# Antibody variants against an archaeal glutaredoxin domain

The target was a glutaredoxin domain-containing protein from a Thermoprotei archaeon.

Target sequence: MVKNPEVYLFVEKNNNECLKAEELLRSLNIPFILIDVDKNGVRGWMLKDFGTMEVPLLATQNAVVIGLKNIENFVKNNIIKPL

The site spanned two helical stretches and the loops that follow them. The binder was an antibody Fv.

Starting design: VH: EVQLLESGGGLVQPGGSLRLSCAASGFTFSDYTMSWVRQAPGKGLEWVSSIIAELDLTYYADSVKGRFTISRDNSKNTLYLQMNSLRAEDTAVYYCARIGTGYSPSGYAFDVWGQGTTVTVSS VL: QAVLTQPASLSASPGASASLTCTLRSGLSVGDLSIYWYQQKPGSPPQYLLRYKSDSDKQQGSGVPSRFSGSKDASANAGILLISGLQSEDEADYYCMILQPYSDVFGGGTKLTVL

The two are predicted to dock like this:
Amino acid sequence: MVKNPEVYLFVEKNNNECLKAEELLRSLNIPFILIDVDKNGVRGWMLKDFGTMEVPLLATQNAVVIGLKNIENFVKNNIIKPL
Amino acid sequence: EVQLLESGGGLVQPGGSLRLSCAASGFTFSDYTMSWVRQAPGKGLEWVSSIIAELDLTYYADSVKGRFTISRDNSKNTLYLQMNSLRAEDTAVYYCARIGTGYSPSGYAFDVWGQGTTVTVSS
Amino acid sequence: QAVLTQPASLSASPGASASLTCTLRSGLSVGDLSIYWYQQKPGSPPQYLLRYKSDSDKQQGSGVPSRFSGSKDASANAGILLISGLQSEDEADYYCMILQPYSDVFGGGTKLTVL
Repeated sequence: MVKNPEVYLFVEKNNNECLKAEELLRSLNIPFILIDVDKNGVRGWMLKDFGTMEVPLLATQNAVVIGLKNIENFVKNNIIKPL
Repeated sequence: EVQLLESGGGLVQPGGSLRLSCAASGFTFSDYTMSWVRQAPGKGLEWVSSIIAELDLTYYADSVKGRFTISRDNSKNTLYLQMNSLRAEDTAVYYCARIGTGYSPSGYAFDVWGQGTTVTVSS
Repeated sequence: QAVLTQPASLSASPGASASLTCTLRSGLSVGDLSIYWYQQKPGSPPQYLLRYKSDSDKQQGSGVPSRFSGSKDASANAGILLISGLQSEDEADYYCMILQPYSDVFGGGTKLTVL
């Protein structure tokens, strides 16, 4: 199995900017794991690892990107080219 | 009724340029990712380029990177393909296509196609 | 190595079934991907037929007859378009497609002849 780079998108329900960030990644067919911040332990995870609970938050092996506009600018530089 | 109508094809010499247009109607154009797909005579389909809905984010097949530029004007419901440094292997029918969204029943299929416009690159 | 491989041609009789394969190269797994299928008749643009990821995640294109269906053969690492009850109007070119990051990839196409 080809290993994809781990990409996480942290979101909350009914947040328009989170929905837009999710659709952006899916439209580019970027593999990612969607993390609902209302699930047990997720807000604690975010505070521990990122120092923030702001959403949407994109986390990769090399970057943490906070907010829709910053995520849009980040993905313009081809954050994933698996195979 | 959802329609895509391409124009701007023609005969051009190698090294030349053409600009293709695709007029869209019957849907909210700015909500959709749009694409160009080409087909050389007697050959299969080749994806060329896509432009993401409401963003200036574009992506290209390796065969056209640096030579072709996809763009859109949402106020005119029009998709464009600027083709520079044309080569004989760019000879094809160029289709405009709409990509579904994550909420579309079709997913990310090319769910609407135009009739195509023919580009011939020949001396 | 081509990303998607389709046989160049296939023939089948009216009323029979045709099984069109779309094989992914090594390094990709058919189980992870939606397979999109398109039909193209001579002189016409392609038309979307269906997508298949699993029995619970699939979609038939608008107006596409139920005799068209998708499946997968995991042991062959392939998507399958099944056309049952073949009719003369099914004679066409058939393309599979997958989505890859920052790209969309078509197979080379299969010409189906109904004779």

Heavy- and light-chain residues carry the prefixes H: and L:, target residues have none, and numbering is sequential along each chain. The site combined nonpolar side chains (L24, L28, I30, V75, I80) with polar ones (E23, S27, N29), and the starting design approached it mainly through CDR-H2, CDR-H3 and CDR-L3.

The structures and the effects of the edits were all predicted by a model, and none was measured. Each design was made from the best one so far, the baseline, and compared with it.

## 1. H:Y108Q and L:P101I

For H:Y108Q with L:P101I, the model expected binding to fall sharply. H:Y108 in CDR-H3 had hydrogen-bonded to E23 and rested against R26, while L:P101 in CDR-L3 had touched N29 and P82. The variant could not be placed reliably on the target. Losing the aromatic ring or proline's restraint on the loop could each have been responsible.

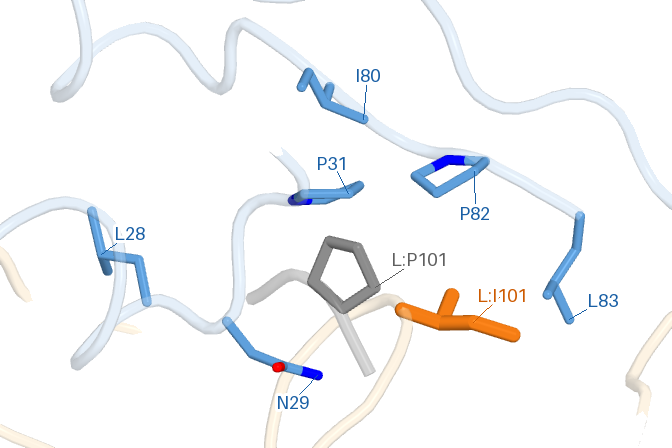
L:P101I laid onto the baseline pose, with the old side chain gray, the new one orange and target residues, including N29 and P82, blue. Only one of the repeated predictions is pictured each time, with dashes for its possible hydrogen bonds; the discussion ignores those that don't recur across predictions.

## 2. H:I52D and L:Y102F

Following H:I52D and L:Y102F, the target was predicted to be bound far worse than by the baseline. H:I52 had lain against S27 and L28. L:Y102 had nestled among L28, I30, N78 and I80, hydrogen-bonding to the backbone of V75 and I79. No dependable complex emerged. A charge beside nonpolar L28 and a missing hydroxyl were both plausible costs.

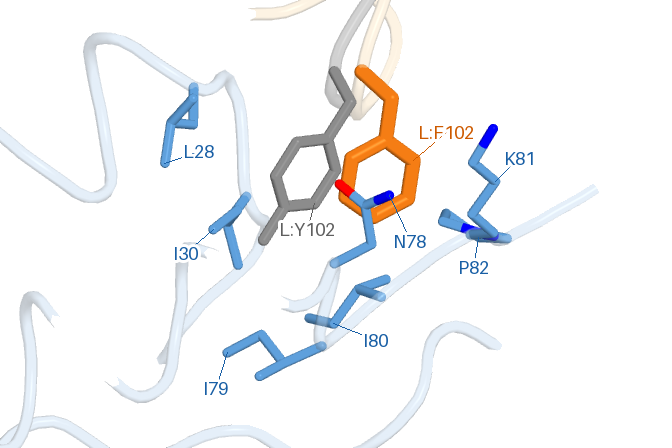
L:Y102F laid onto the baseline pose, near L28, I30, I79 and I80.

## 3. H:L57I and H:I99R

Relative to the baseline, H:L57I with H:I99R made the Fv a better predicted binder. At H:57 in CDR-H2, isoleucine kept leucine's contacts with L28 and K76 and traded V75 for L24. In CDR-H3, H:I99 had made no consistent contact, whereas the longer, polar arginine hydrogen-bonded to the backbone and side chain of S27.

L:Y102 also gained a bond to the N78 backbone, while H:I52 and H:Y59 lost contacts with S27 and L:P101 left N29. Arginine's reach may explain the gain, but neither edit was isolated. Both were carried forward.

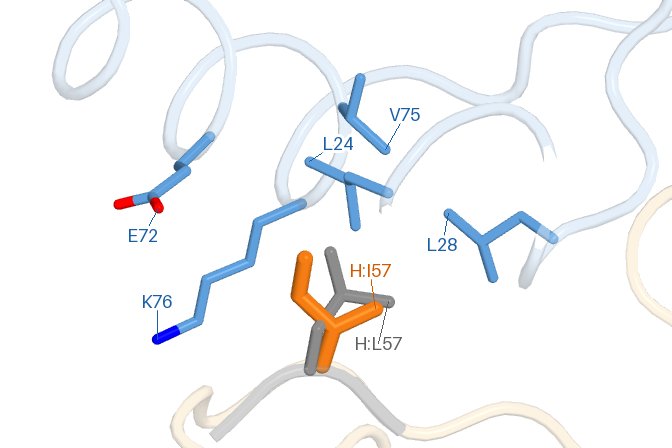
H:L57I among L24, L28, V75 and K76.

## 4. H:I57L and L:Y102K

With H:I57L and L:Y102K in place, the design was predicted to underperform the baseline by a wide margin. Its position on the target was uncertain. H:I57L only restored the starting leucine, so suspicion fell on lysine, which put a flexible, charged chain where a ring had fitted against L28, I30, I79 and I80.

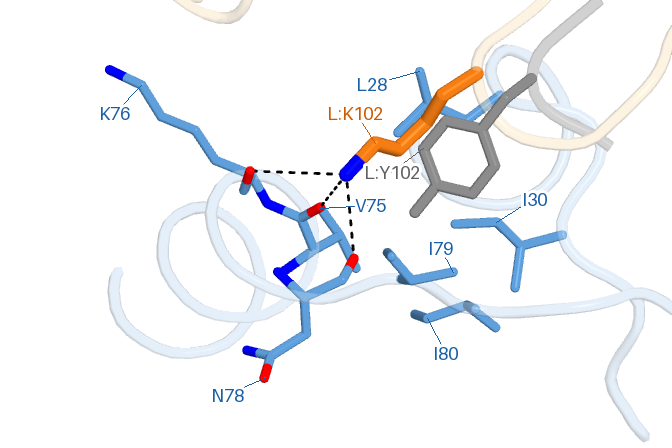
L:Y102K with L28, I30, I79 and I80.

## 5. H:Y108R and L:Y102H

For H:Y108R with L:Y102H, a steep drop in binding was expected. H:Y108 had covered E23, R26 and S27, and L:Y102 had filled the nonpolar patch around I30. The model found no convincing arrangement for the variant. Arginine may have been repelled by R26, and histidine may have been too small and polar for the patch.

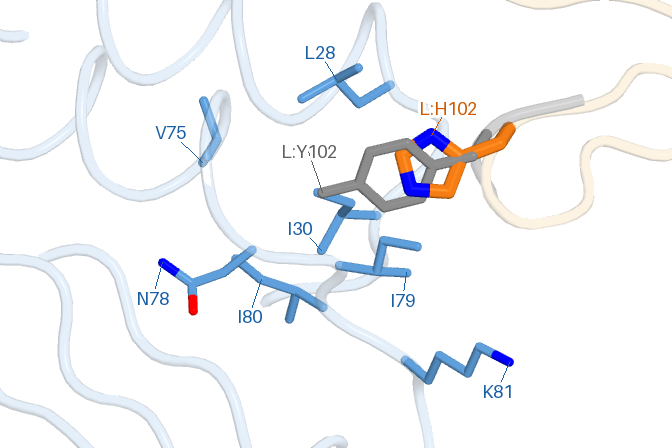
L:Y102H with L28, I30, N78 and I80.

## 6. H:Y108S and L:P101H

Following H:Y108S and L:P101H, the target was expected to be held much more weakly than by the baseline. Serine removed the ring that had bonded to E23 through its hydroxyl, and histidine replaced the proline lying against P82. With no trustworthy pose, the new contacts were unknown, and the loss could not be assigned to either edit.

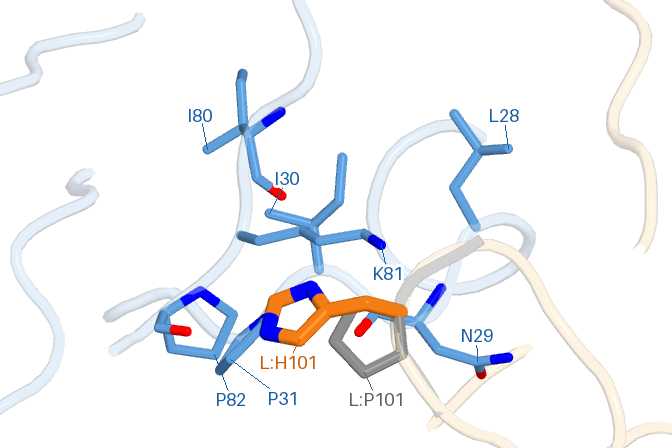
L:P101H laid onto the baseline pose, near N29, P31 and P82.

## 7. L:Y102F

Relative to the baseline, L:Y102F made the Fv a far poorer binder in the prediction. Phenylalanine kept the main-chain hydrogen bond with L28 and still touched L28 and I30. It lost the bond to the N78 backbone and the contacts with I79 and I80, and H:R99 lost its bond to the S27 side chain. The hydroxyl apparently helped seat the ring against the target loop.

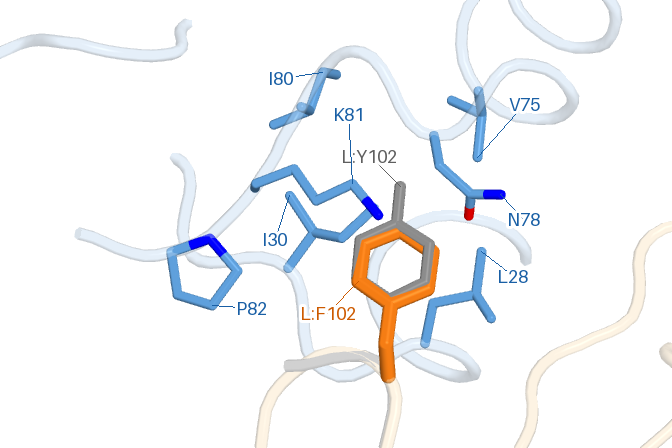
L:Y102F beside L28, I30, N78 and I80.

## 8. H:L55F

With H:L55F in place, the design outperformed the baseline in predicted binding. Leucine at this CDR-H2 position had reached only E72. Phenylalanine kept that contact and extended to L24 and L68, and neighboring H:E54 gained a salt bridge with K20. The larger ring probably covered nonpolar surface between the helices that leucine had left open. The edit joined the baseline.

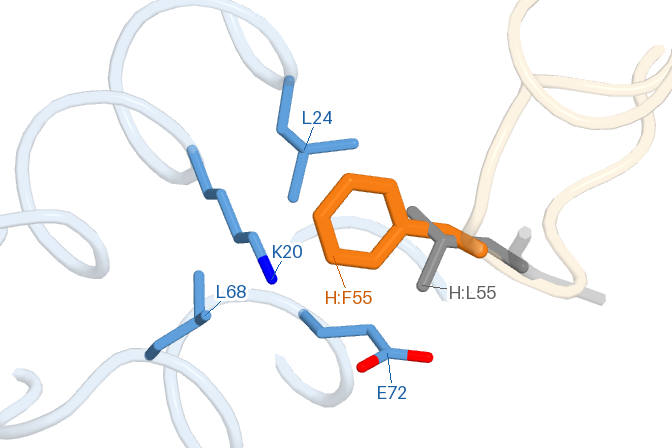
H:L55F among K20, L24, L68 and E72.

## 9. L:P101L and L:D104L

For L:P101L with L:D104L, the model expected binding to fall a long way. L:P101 had been touching N29, K81 and P82, while L:D104 had no stable target contact. The variant gave no reliable pose. Replacing a rigid proline and a charged aspartate with leucines may have reshaped CDR-L3.

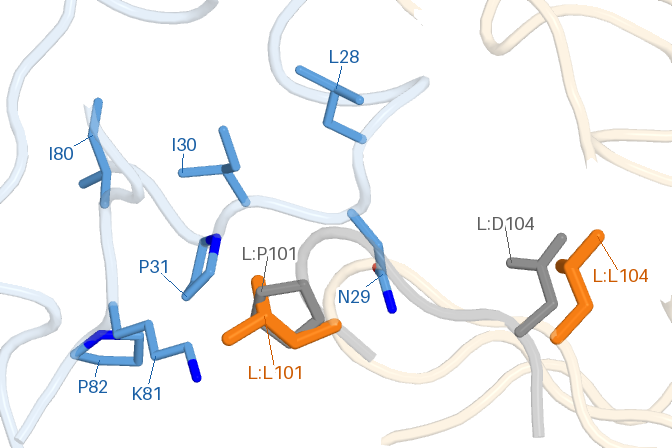
L:P101L and L:D104L with N29, K81 and P82.

## 10. L:Y102F

Following L:Y102F, now alongside H:F55, the target was predicted to be bound less well than by the baseline. The ring kept its nonpolar partners and added V75, and the main-chain bond with L28 survived. However, tyrosine's hydrogen bond, here to the V75 backbone, was gone, and L:P101 lost K81 and P82. Packing alone did not appear to replace the hydroxyl.

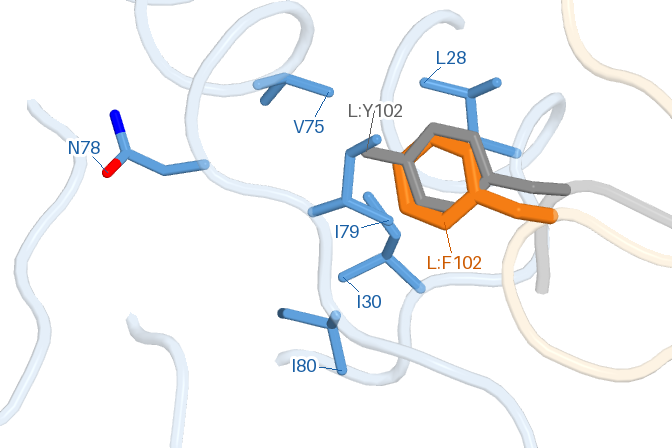
L:Y102F beside L28, I30, V75 and I80.

## 11. H:I57W

Relative to the baseline, H:I57W gave a poorer predicted binder. Isoleucine had contacted L24, L28, E72 and K76, whereas tryptophan contacted L28, V75 and K76. H:Y59 regained its bond to the S27 backbone, but the H:D56 backbone lost its bond to K76, and L:P101 left K81. The bulky indole may have nudged CDR-H2 out of a close fit.

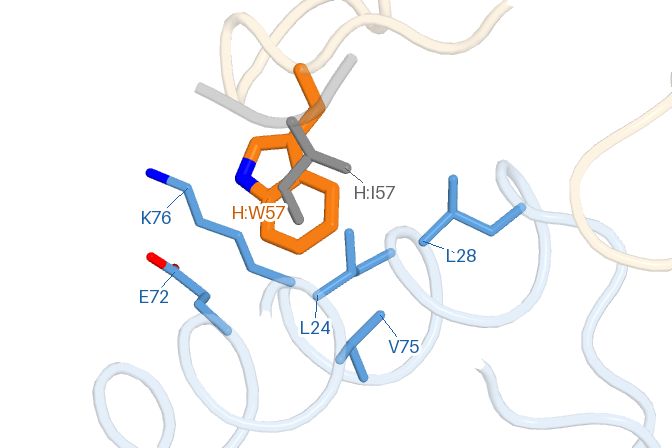
H:I57W among L24, L28, E72, V75 and K76.

## 12. H:F55L and H:Y108A

With H:F55L and H:Y108A in place, modelled binding fell short of the baseline. Leucine gave up L24 and L68, and alanine lost all of tyrosine's contacts with E23, R26 and S27. New hydrogen bonds from H:Y59 to the S27 backbone and from H:Y103 to E22 did not compensate. Design 8 suggested that the reversion was costly in itself, so the share due to H:Y108A remained unclear.

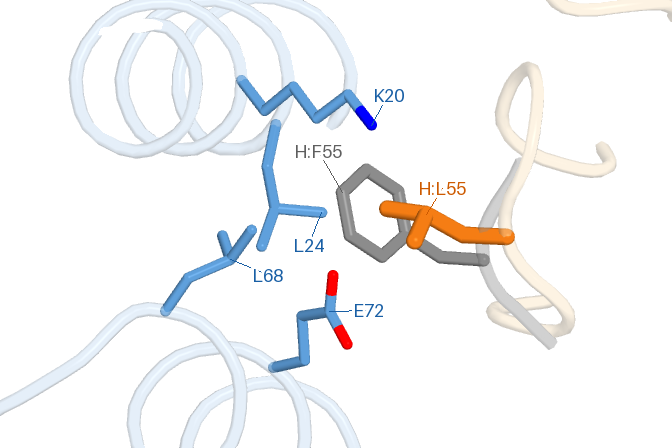
H:F55L among K20, L24, L68 and E72.

## 13. H:Y103K and L:Y102F

For H:Y103K with L:Y102F, the model expected binding to weaken. H:Y103 had only grazed L19 and E23, and lysine found no lasting partner. L:F102 lost the V75 backbone bond and the contacts with I79 and I80, though it touched V75. H:Y59 gained its S27 bond, and L:P101 lost K81. The decline resembled that of design 10, so L:Y102F could have accounted for it.

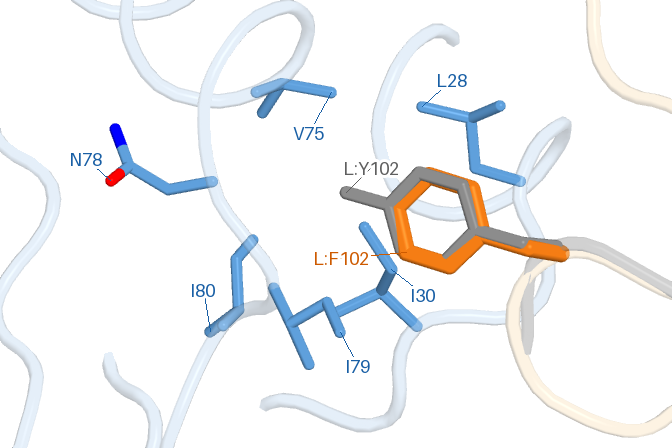
L:Y102F beside I30, V75, I79 and I80.

## 14. L:Y102G and L:S103I

Following L:Y102G and L:S103I, the predicted hold on the target was far weaker than the baseline's. Glycine removed the whole side chain that had sat among L28, I30, I79 and I80, and no credible complex resulted. L:S103 had made no regular contact, so the missing ring was the likelier cause, although isoleucine could also have strained the loop.

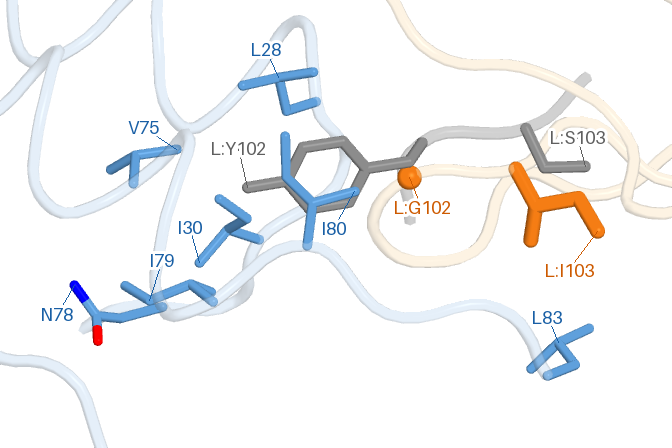
L:Y102G and L:S103I with L28, I30, V75 and I80.

## 15. L:L99F

Relative to the baseline, L:L99F made the Fv a much poorer predicted binder. Leucine had rested against N29, and the model could not settle on a pose for the variant. There was probably too little room for a rigid aromatic ring where the target loop met CDR-L3.

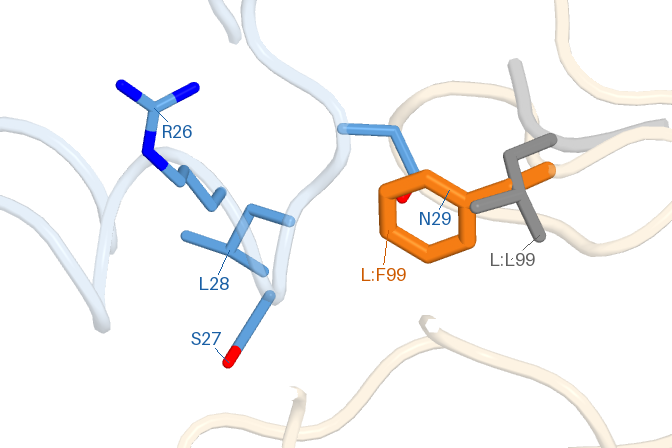
L:L99F laid onto the baseline pose, near R26, S27, L28 and N29.

## 16. H:Y103K and L:Q100V

With H:Y103K and L:Q100V in place, the design was predicted to outperform the baseline. Lysine again gave up tyrosine's faint contacts with L19 and E23. L:Q100 had only brushed L28 and N29, whereas L:V100 hydrogen-bonded to N29 through its own backbone. H:Y59 also regained its bond to the S27 backbone.

Valine's side chain cannot hydrogen-bond, but its branching may have favored a loop shape suited to N29. Neither edit was tested alone, and both were carried forward.

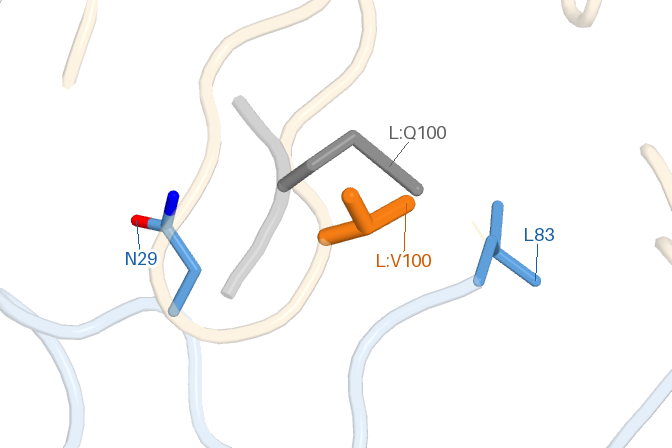
L:Q100V with N29 and L83.

## 17. L:L99G and L:D104K

For L:L99G with L:D104K, the model expected a large loss of binding. In this baseline, L:L99 lay against N29 and L:D104 hydrogen-bonded to it. Neither replacement kept a target contact, and the Fv took a different pose. Removing leucine's bulk while swapping an acceptor for a positive charge probably dismantled the site that held N29.

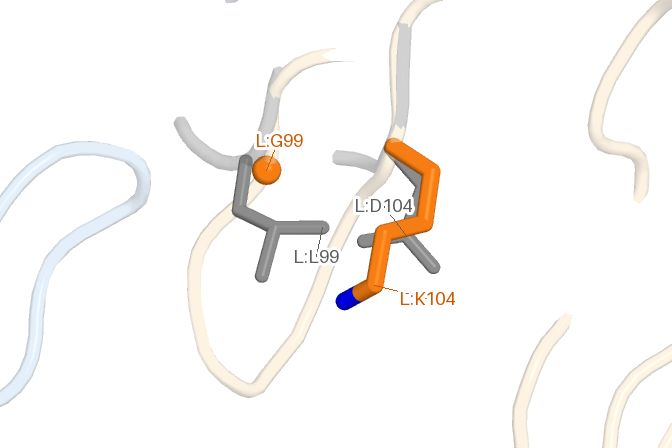
L:L99G and L:D104K, with the old binder laid onto the new pose and no target residue near enough to draw.

## 18. L:Y102F

Following L:Y102F, the target was expected to be bound worse than by the baseline. Phenylalanine kept the main-chain bond with L28 and the contacts with L28, I30 and I80, but lost I79 and the bond to the V75 backbone. Even with added bonds around N29, the hydroxyl seemed to matter, and tyrosine stayed.

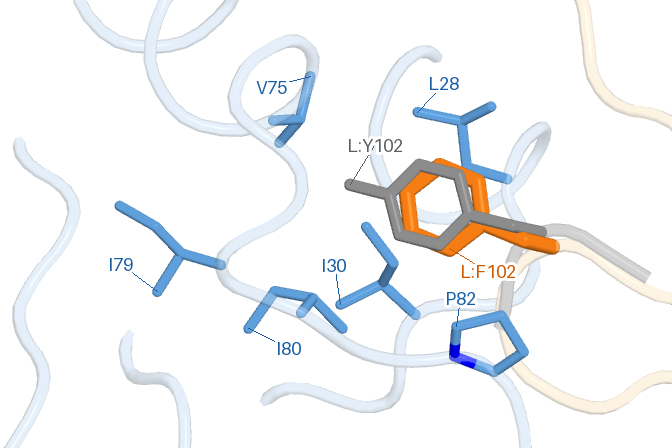
L:Y102F beside L28, I30, V75 and I79.

## The top-ranked design

Design 16 ranked highest, with predicted binding far better than the start. It carried H:L55F, H:L57I, H:I99R, H:Y103K and L:Q100V, and its interface was modelled with confidence.

Final sequence: VH: EVQLLESGGGLVQPGGSLRLSCAASGFTFSDYTMSWVRQAPGKGLEWVSSIIAEFDITYYADSVKGRFTISRDNSKNTLYLQMNSLRAEDTAVYYCARRGTGKSPSGYAFDVWGQGTTVTVSS VL: QAVLTQPASLSASPGASASLTCTLRSGLSVGDLSIYWYQQKPGSPPQYLLRYKSDSDKQQGSGVPSRFSGSKDASANAGILLISGLQSEDEADYYCMILVPYSDVFGGGTKLTVL

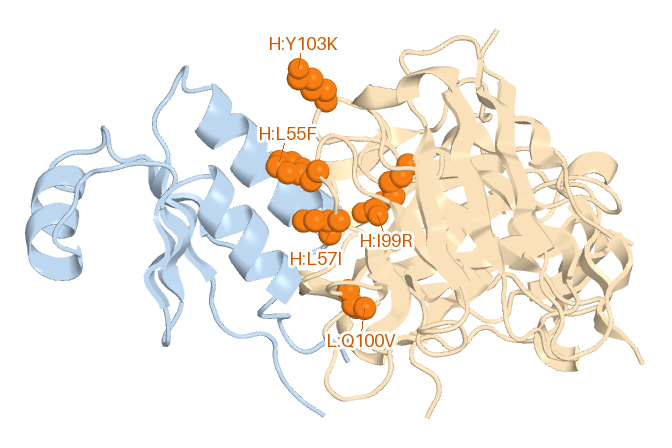
The whole final complex, with the target pale blue, the binder pale orange and side chains that differ from the start as orange spheres.

## What the target wanted from a binder

The predictions most consistently favored tyrosine at L:102, with its main chain bonded to L28, its ring among L28, I30, I79 and I80, and its hydroxyl reaching the target backbone. Every design that replaced it ranked lower, even with phenylalanine. Around N29, they favored leucine at L:99, backbone hydrogen bonds from L:V100 and L:S103, and aspartate at L:104.

In CDR-H2, the favored side chains were nonpolar and matched to the available space: phenylalanine at H:55 over L24 and L68, beside the H:E54 salt bridge to K20, and isoleucine rather than tryptophan at H:57. In CDR-H3, the best design used arginine at H:99 to reach S27 and N29, and tyrosine at H:108 against E23 and R26. Support for these CDR-H3 residues, and for L:V100 and L:D104, came only from paired edits.

The predictions argued against removing the L:Y102 hydroxyl or putting a bulky ring at L:99 or H:57. Less directly, they also disfavored a charge at H:52 and replacing L:P101.